# Minibinder design review: bacterial D-aminoacyl-tRNA deacylase

The target was a bacterial D-aminoacyl-tRNA deacylase.

Target sequence: MKAVIQTVHDARVTVDNNVVGQIKDGMLIYFGVAKNDEERDVIPFFDKILKMRIFKDENQRMNLNLKSVNGSILLVSQFTLETNIYAGNRPSLDSAAPGEKAKLFYEKAIQYLKDLGYEVSTGVFGAHMMVSYVNDGPETFVLDSRDLFK

Starting binder sequence: GDRIRVESAPTLSVKIDGEEHNLLVLVQVKNGNVALFLLFSNGTLVQVSAVNIADDFDEDGELTKIFEIKQKVKVGDKWVDVDLKVRHTFRRS

A model of the two together, with the target as the first chain:
Amino acid sequence: MKAVIQTVHDARVTVDNNVVGQIKDGMLIYFGVAKNDEERDVIPFFDKILKMRIFKDENQRMNLNLKSVNGSILLVSQFTLETNIYAGNRPSLDSAAPGEKAKLFYEKAIQYLKDLGYEVSTGVFGAHMMVSYVNDGPETFVLDSRDLFK
Amino acid sequence: GDRIRVESAPTLSVKIDGEEHNLLVLVQVKNGNVALFLLFSNGTLVQVSAVNIADDFDEDGELTKIFEIKQKVKVGDKWVDVDLKVRHTFRRS
Repeated sequence: MKAVIQTVHDARVTVDNNVVGQIKDGMLIYFGVAKNDEERDVIPFFDKILKMRIFKDENQRMNLNLKSVNGSILLVSQFTLETNIYAGNRPSLDSAAPGEKAKLFYEKAIQYLKDLGYEVSTGVFGAHMMVSYVNDGPETFVLDSRDLFK
Repeated sequence: GDRIRVESAPTLSVKIDGEEHNLLVLVQVKNGNVALFLLFSNGTLVQVSAVNIADDFDEDGELTKIFEIKQKVKVGDKWVDVDLKVRHTFRRS
């Protein structure tokens, strides 16, 4: 599974011109699930994200994690993160998880993060989404469970 | 400095060399400097634009910008010719 994480201010997701999720300050997370991903790795994957020291302290150094800044989470499902386009001469959607599996992992992640006490806002699974945020000195990170757990 | 809001559709489906590609488009803004990145599904992250927009806002503090991207990108073991136009809306608050 793969995540793209951005530090954001006043972030929101719009579907059909309606705001469906929003946060003030925190992480915007795009989450993709691969065909062979295992459900047991969802929680450890998000634990790694929550421990990332990607927020600036008083000295402008990235020393703080999400909890330390009392940040919120805007979690967006993004299946295209796990499409294998460059295996041979045909795009391969076979590396992306089926919609039911991807939704299951996404919902497990949401529930886990809420159980830990984070404010979690979401998009609409499978919808075409417009993302808006205020970003000054933004940090963007890519995390892959295959690089973390083997 | 002024806070700048970015608005975009983060996913882009394009044809490159006759094949369909799904890209995540990422925008970073710092002090009016915009860096635009393409993330390919194999994890290749490429910066494809860097421009300053501080003086480009209209009287209402709005800017719509079309980024023209023409470059070769190494993705896995292949070189890919990228020829894209990407539209973003910016708002100064």

All structures and outcomes described here were computed, and none was measured by experiment.

## Round 1: Q28E

Gln28, in the binder's third strand, packed against target Pro138 and hydrogen-bonded to its backbone and to Thr140. The calculation favored glutamate here, and the variant became the incumbent, the design that later mutations were built on and compared with.

Glu28 lay against target Pro138 and Glu139 and bonded to both the backbone and side chain of Thr140, while binder Val29 gained a backbone hydrogen bond to target Asn135. A carboxylate can accept bonds from an amide NH and a hydroxyl at once, which may explain the gain.

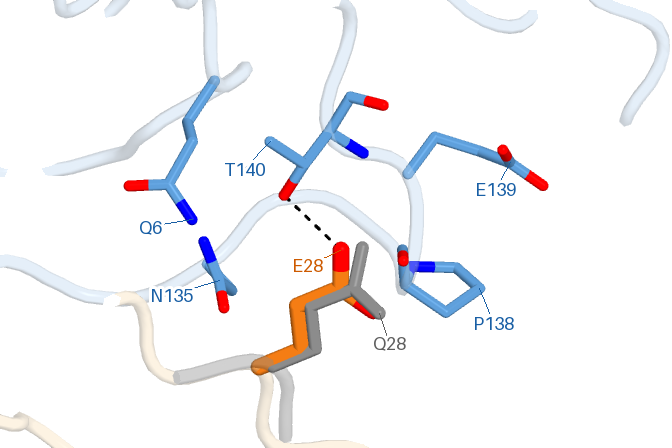
Q28E is shown with the old side chain in gray, the new one in orange, and target Gln6, Asn135, Pro138, Glu139 and Thr140 in blue. In every panel, a dashed line is a polar contact in that particular model; the text goes by what most predictions agree on, which may be fewer bonds.

## Round 2: N22H

Asn22, earlier in the same binder strand, rested on target Thr80. Histidine was favored and carried forward.

His22 kept that contact. Elsewhere, binder Phe40 gained packing on target Ile85 and binder Ser41 bonded to its backbone, while Glu28 left target Glu139. The benefit may have come from this wider adjustment.

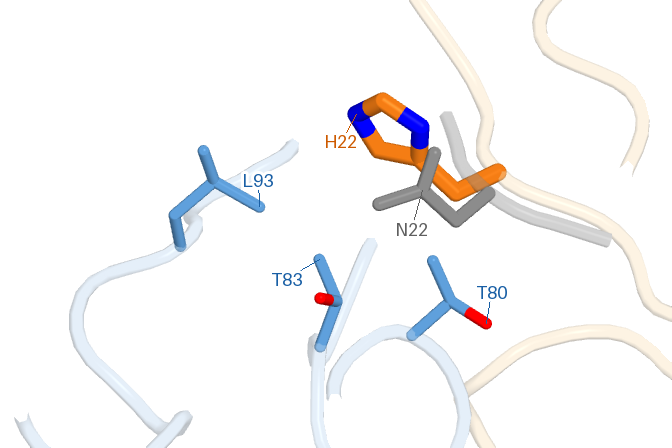
N22H is shown beside target Thr80, Thr83 and Leu93.

## Round 3: P10I

Pro10, in the loop after the binder's first strand, sat against target Tyr30 and Val131. The calculation strongly disfavored isoleucine.

No reliable pose emerged, so new contacts could not be assigned. Proline's compact ring restricts the backbone and may have held the loop in a shape that fitted the target.

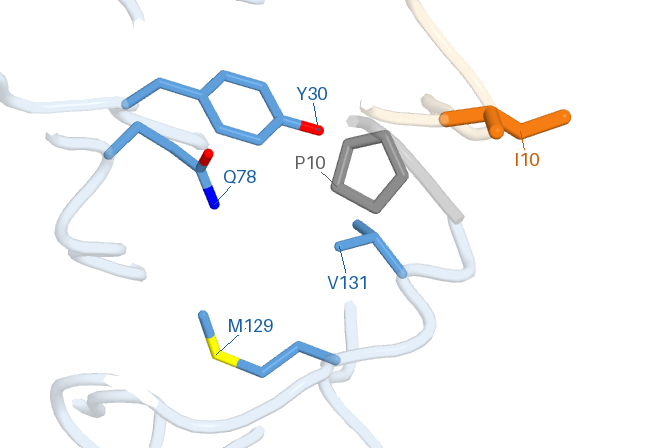
P10I is overlaid on the incumbent's pose, with target Tyr30, Gln78, Met129 and Val131.

## Round 4: R3S

Arg3, in the binder's opening loop, leaned on target His9 and Val134. Serine was disfavored, so arginine stayed.

Ser3 only grazed Val134, and binder Glu7 lost its packing on target Ser132. Serine was probably too short to cover the surface that arginine reached.

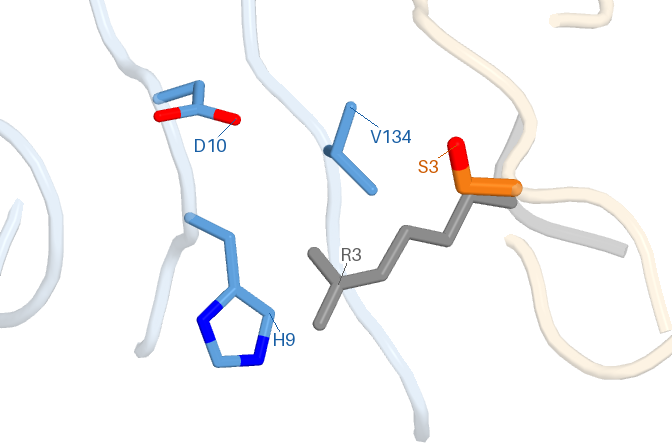
R3S is shown with target His9, Asp10 and Val134.

## Round 5: E7Y

Glu7, in the binder's first strand, packed against target Ser132. Tyrosine was disfavored by a wide margin, leaving the incumbent unchanged.

The variant could not be placed confidently on the target. A bulky ring may have disturbed the backbone pairing that the flanking binder residues made with target Val131 and Tyr133.

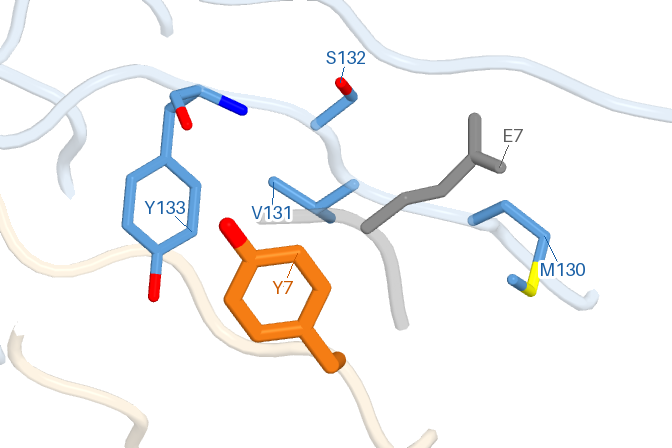
E7Y is overlaid on the incumbent's pose, with target Met130, Val131, Ser132 and Tyr133.

## Round 6: E7F

The same Glu7, against target Ser132, was changed to phenylalanine. This too was strongly disfavored and dropped.

Again there was no dependable pose. Tyrosine's hydroxyl was therefore unlikely to be the problem, whereas aromatic bulk or loss of the negative charge would fit both results.

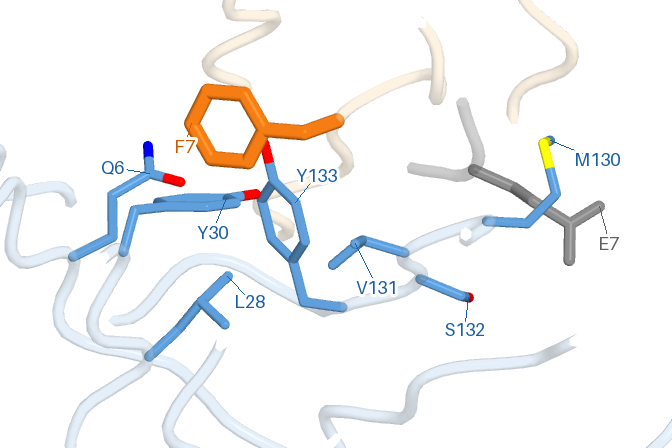
E7F is shown with target Gln6, Leu28, Tyr30 and Met130 through Tyr133.

## Round 7: E28D

This mutation shortened binder Glu28, which touched target Pro138 and bonded to the backbone and side chain of Thr140. The calculation disfavored it, and glutamate remained.

Asp28 still met Pro138 and bonded to the side chains of target Thr140 and Gln6, while binder Ala9 gained packing on target Met130. The bond to the Thr140 backbone was gone, however, suggesting that glutamate's extra reach mattered.

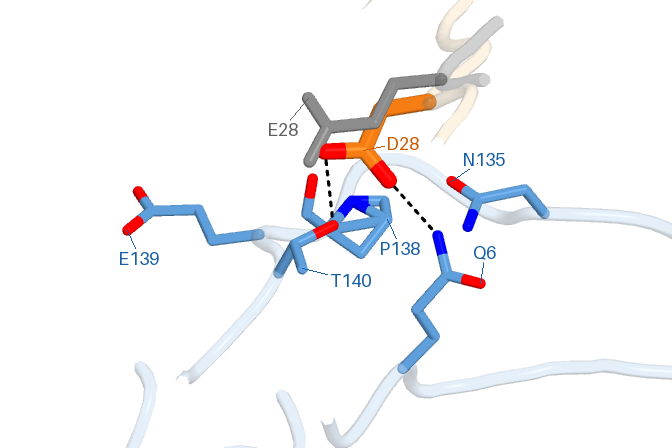
E28D is shown with target Gln6, Asn135, Pro138, Glu139 and Thr140.

## Round 8: P10L

Leucine replaced binder Pro10, the residue against target Tyr30 and Val131. It was heavily disfavored, and proline was retained.

The modelled pose was too uncertain to interpret. Leucine branches farther from the backbone than isoleucine yet fared similarly, pointing to the loss of proline's rigidity or compactness.

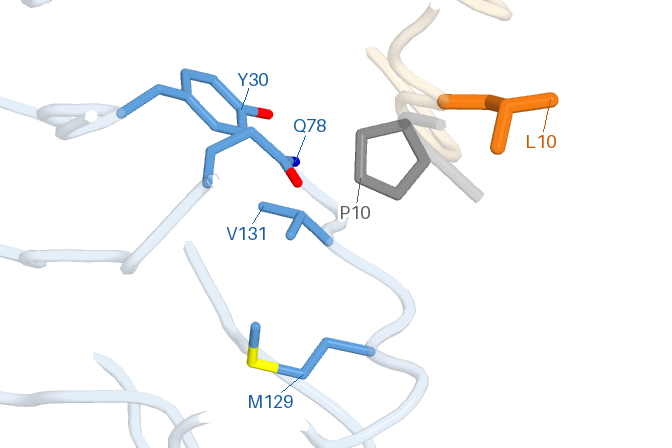
P10L is shown with target Tyr30, Gln78, Met129 and Val131.

## Round 9: K78R

Lys78, in the binder's seventh strand, only brushed target Tyr86. Arginine was favored by the calculation and joined the incumbent.

Arg78 packed on Tyr86, plausibly because its flat guanidinium group suits an aromatic ring. Binder Ala9, Leu26 and Leu45 also gained packing on target Met130, Tyr30 and Val142, respectively. Binder His22 lost target Thr80, and binder Ser41 lost target Thr83, so the effect may not have been purely local.

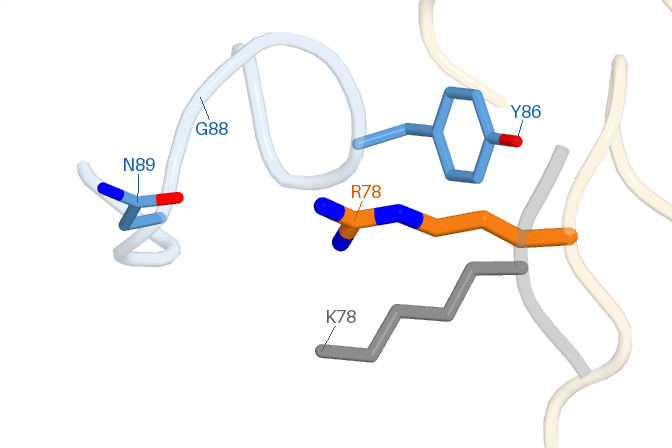
K78R is shown with target Tyr86, Gly88 and Asn89.

## Round 10: V75L

Val75, in the binder's sixth strand, also lay against target Tyr86. The calculation disfavored leucine, and the incumbent stood.

Though larger, Leu75 made no lasting target contact. Among other shifts, the packing just gained by binder Ala9 and Leu26 disappeared. Valine's branching near the backbone suits strands and may have presented a better surface to Tyr86.

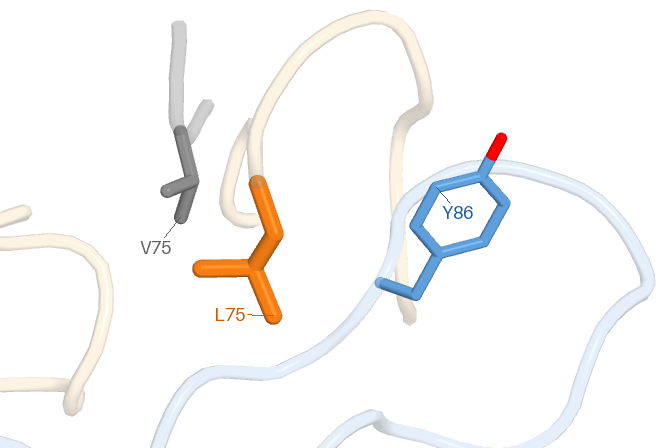
V75L is shown beside target Tyr86.

## Round 11: P10Y

Binder Pro10, still against target Tyr30 and Val131, became tyrosine. The mutation was strongly disfavored and discarded.

No trustworthy pose was found. An aromatic ring served no better than either aliphatic replacement, consistent with a need for a small, constrained residue.

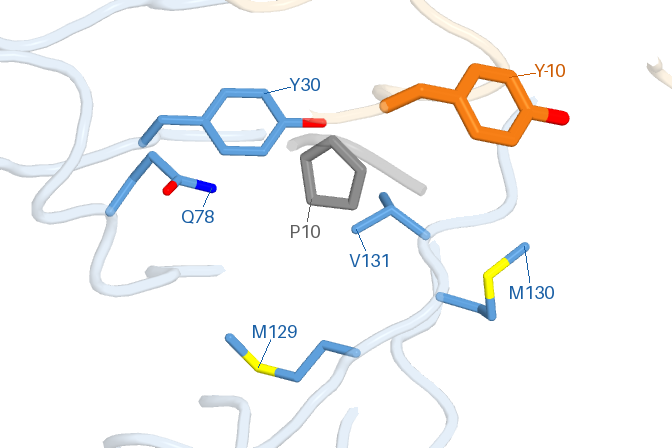
P10Y is overlaid on the incumbent's pose, with target Tyr30, Gln78, Met129, Met130 and Val131.

## Round 12: L24P and R78Y

Leu24, in the binder's third strand, packed against target Val4, Tyr30 and Leu81, while binder Arg78 rested on target Tyr86. Together, the mutations were sharply disfavored, and neither was kept.

Pro24 retained only Leu81, and binder Leu26 lost Tyr30. Tyr78 touched target Tyr86 and Asn89. Lost hydrophobic packing was a plausible cause, but this round could not separate the two mutations.

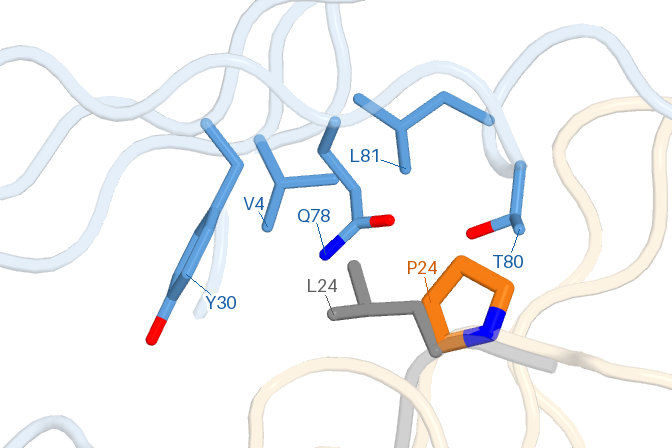
L24P, from the paired mutation, is shown with target Val4, Tyr30, Gln78, Thr80 and Leu81.

## Round 13: L24P

Binder Leu24, with its contacts to target Val4, Tyr30 and Leu81, was now mutated alone. The calculation strongly disfavored proline, so leucine stayed.

Pro24 touched target Thr80 and Leu81 but missed Val4 and Tyr30. Binder Leu26 and Leu45 also lost target Tyr30 and Val142, respectively. Proline has little reach and no backbone NH, so it probably both thinned the packing and distorted the strand. L24P alone sufficed for a large loss, leaving the effect of R78Y unknown.

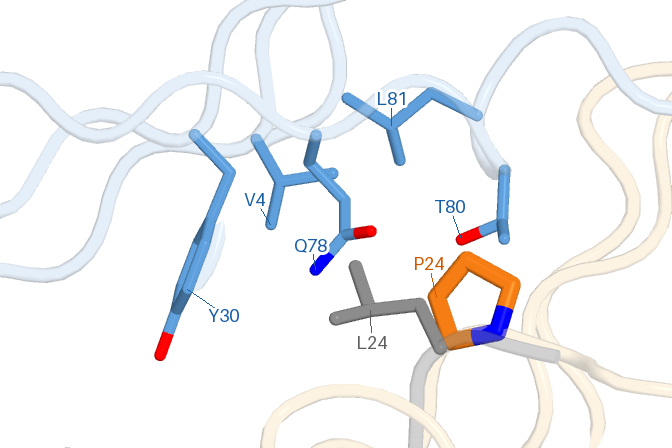
L24P is shown with target Val4, Tyr30, Gln78, Thr80 and Leu81.

## Round 14: L23F and D77E

Leu23, in the binder's third strand, packed on target Ile85, while Asp77, in a binder loop, had no consistent target contact. The pair was neither favored nor disfavored and was not adopted.

Phe23 only skimmed target Thr80, and Glu77 found no steady partner. The Leu23 contact may have been dispensable, although offsetting effects could not be excluded.

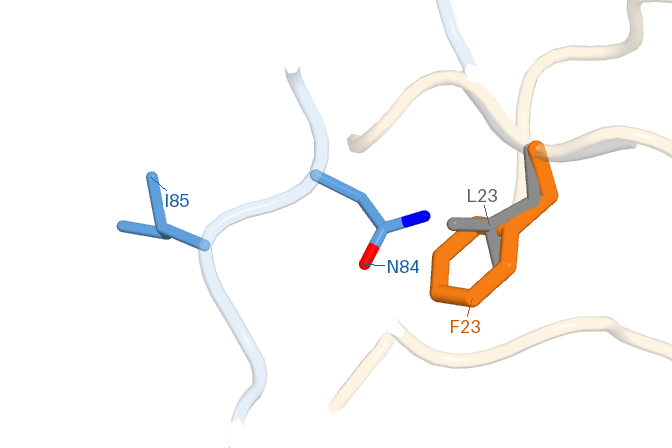
L23F is shown with target Asn84 and Ile85.

## Round 15: S8M and N42P

Ser8, in the binder's first strand, paired through its backbone with target Val131, while Asn42, in a binder loop, made no stable target contact. The calculation favored the pair, and both entered the incumbent.

Met8 preserved the backbone bond and added packing on target Tyr133, and Pro42 settled against target Tyr86. Binder Arg5 lost a bond to the backbone of target Ser132. Each mutation put nonpolar surface against an aromatic residue, so either or both may have helped.

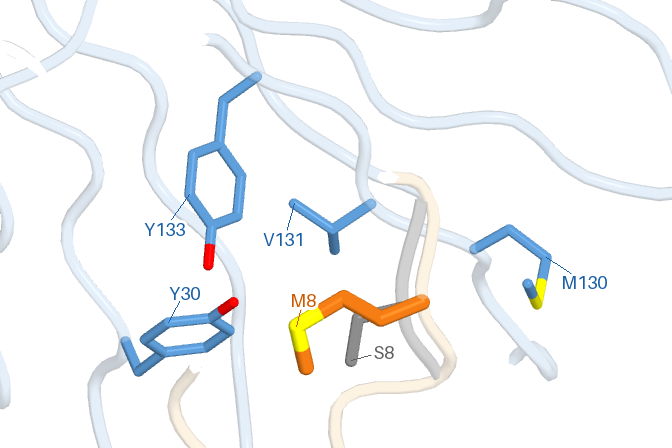
S8M is shown with target Tyr30, Met130, Val131 and Tyr133.

## Final design: S8M, N22H, Q28E, N42P and K78R

The round 15 design was the best overall. The calculation strongly favored it over the start, and its predicted interface was confident.

Final binder sequence: GDRIRVEMAPTLSVKIDGEEHHLLVLVEVKNGNVALFLLFSPGTLVQVSAVNIADDFDEDGELTKIFEIKQKVKVGDRWVDVDLKVRHTFRRS

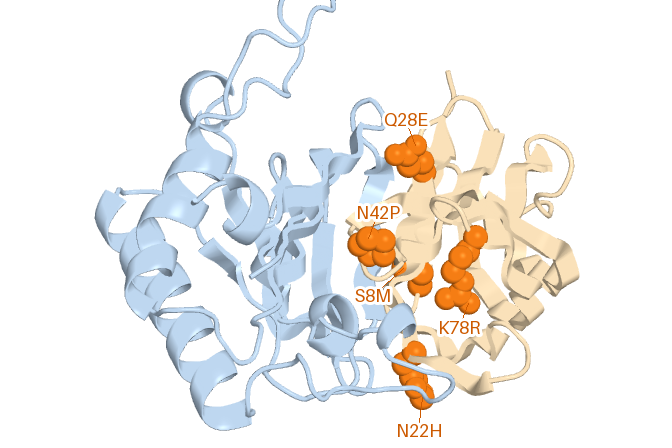
The whole final complex is shown with the target in pale blue, the binder in pale orange and the side chains that differ from the start as orange spheres.

## What the predictions favored for this target

The favored designs paired the backbone of binder positions 6 and 8 with target Tyr133 and Val131, followed by proline at position 10. Leucines at binder positions 24 and 26 covered target Val4 and Tyr30. At position 28, glutamate was preferred to glutamine or aspartate opposite target Thr140, and at position 3 the long arginine was preferred to serine beside target Val134.

Target Ile85 and Tyr86 offered another packing surface, where the predictions favored binder Val75 and Arg78. Binder His22 helped, perhaps indirectly, while Met8 and Pro42 were supported only as a pair.

The predictions argued most strongly against bulky replacements for binder Pro10, aromatic residues at position 7 and proline at position 24. Shortening Arg3 or Glu28, or enlarging Val75 to leucine, carried a smaller but clear cost in predicted binding.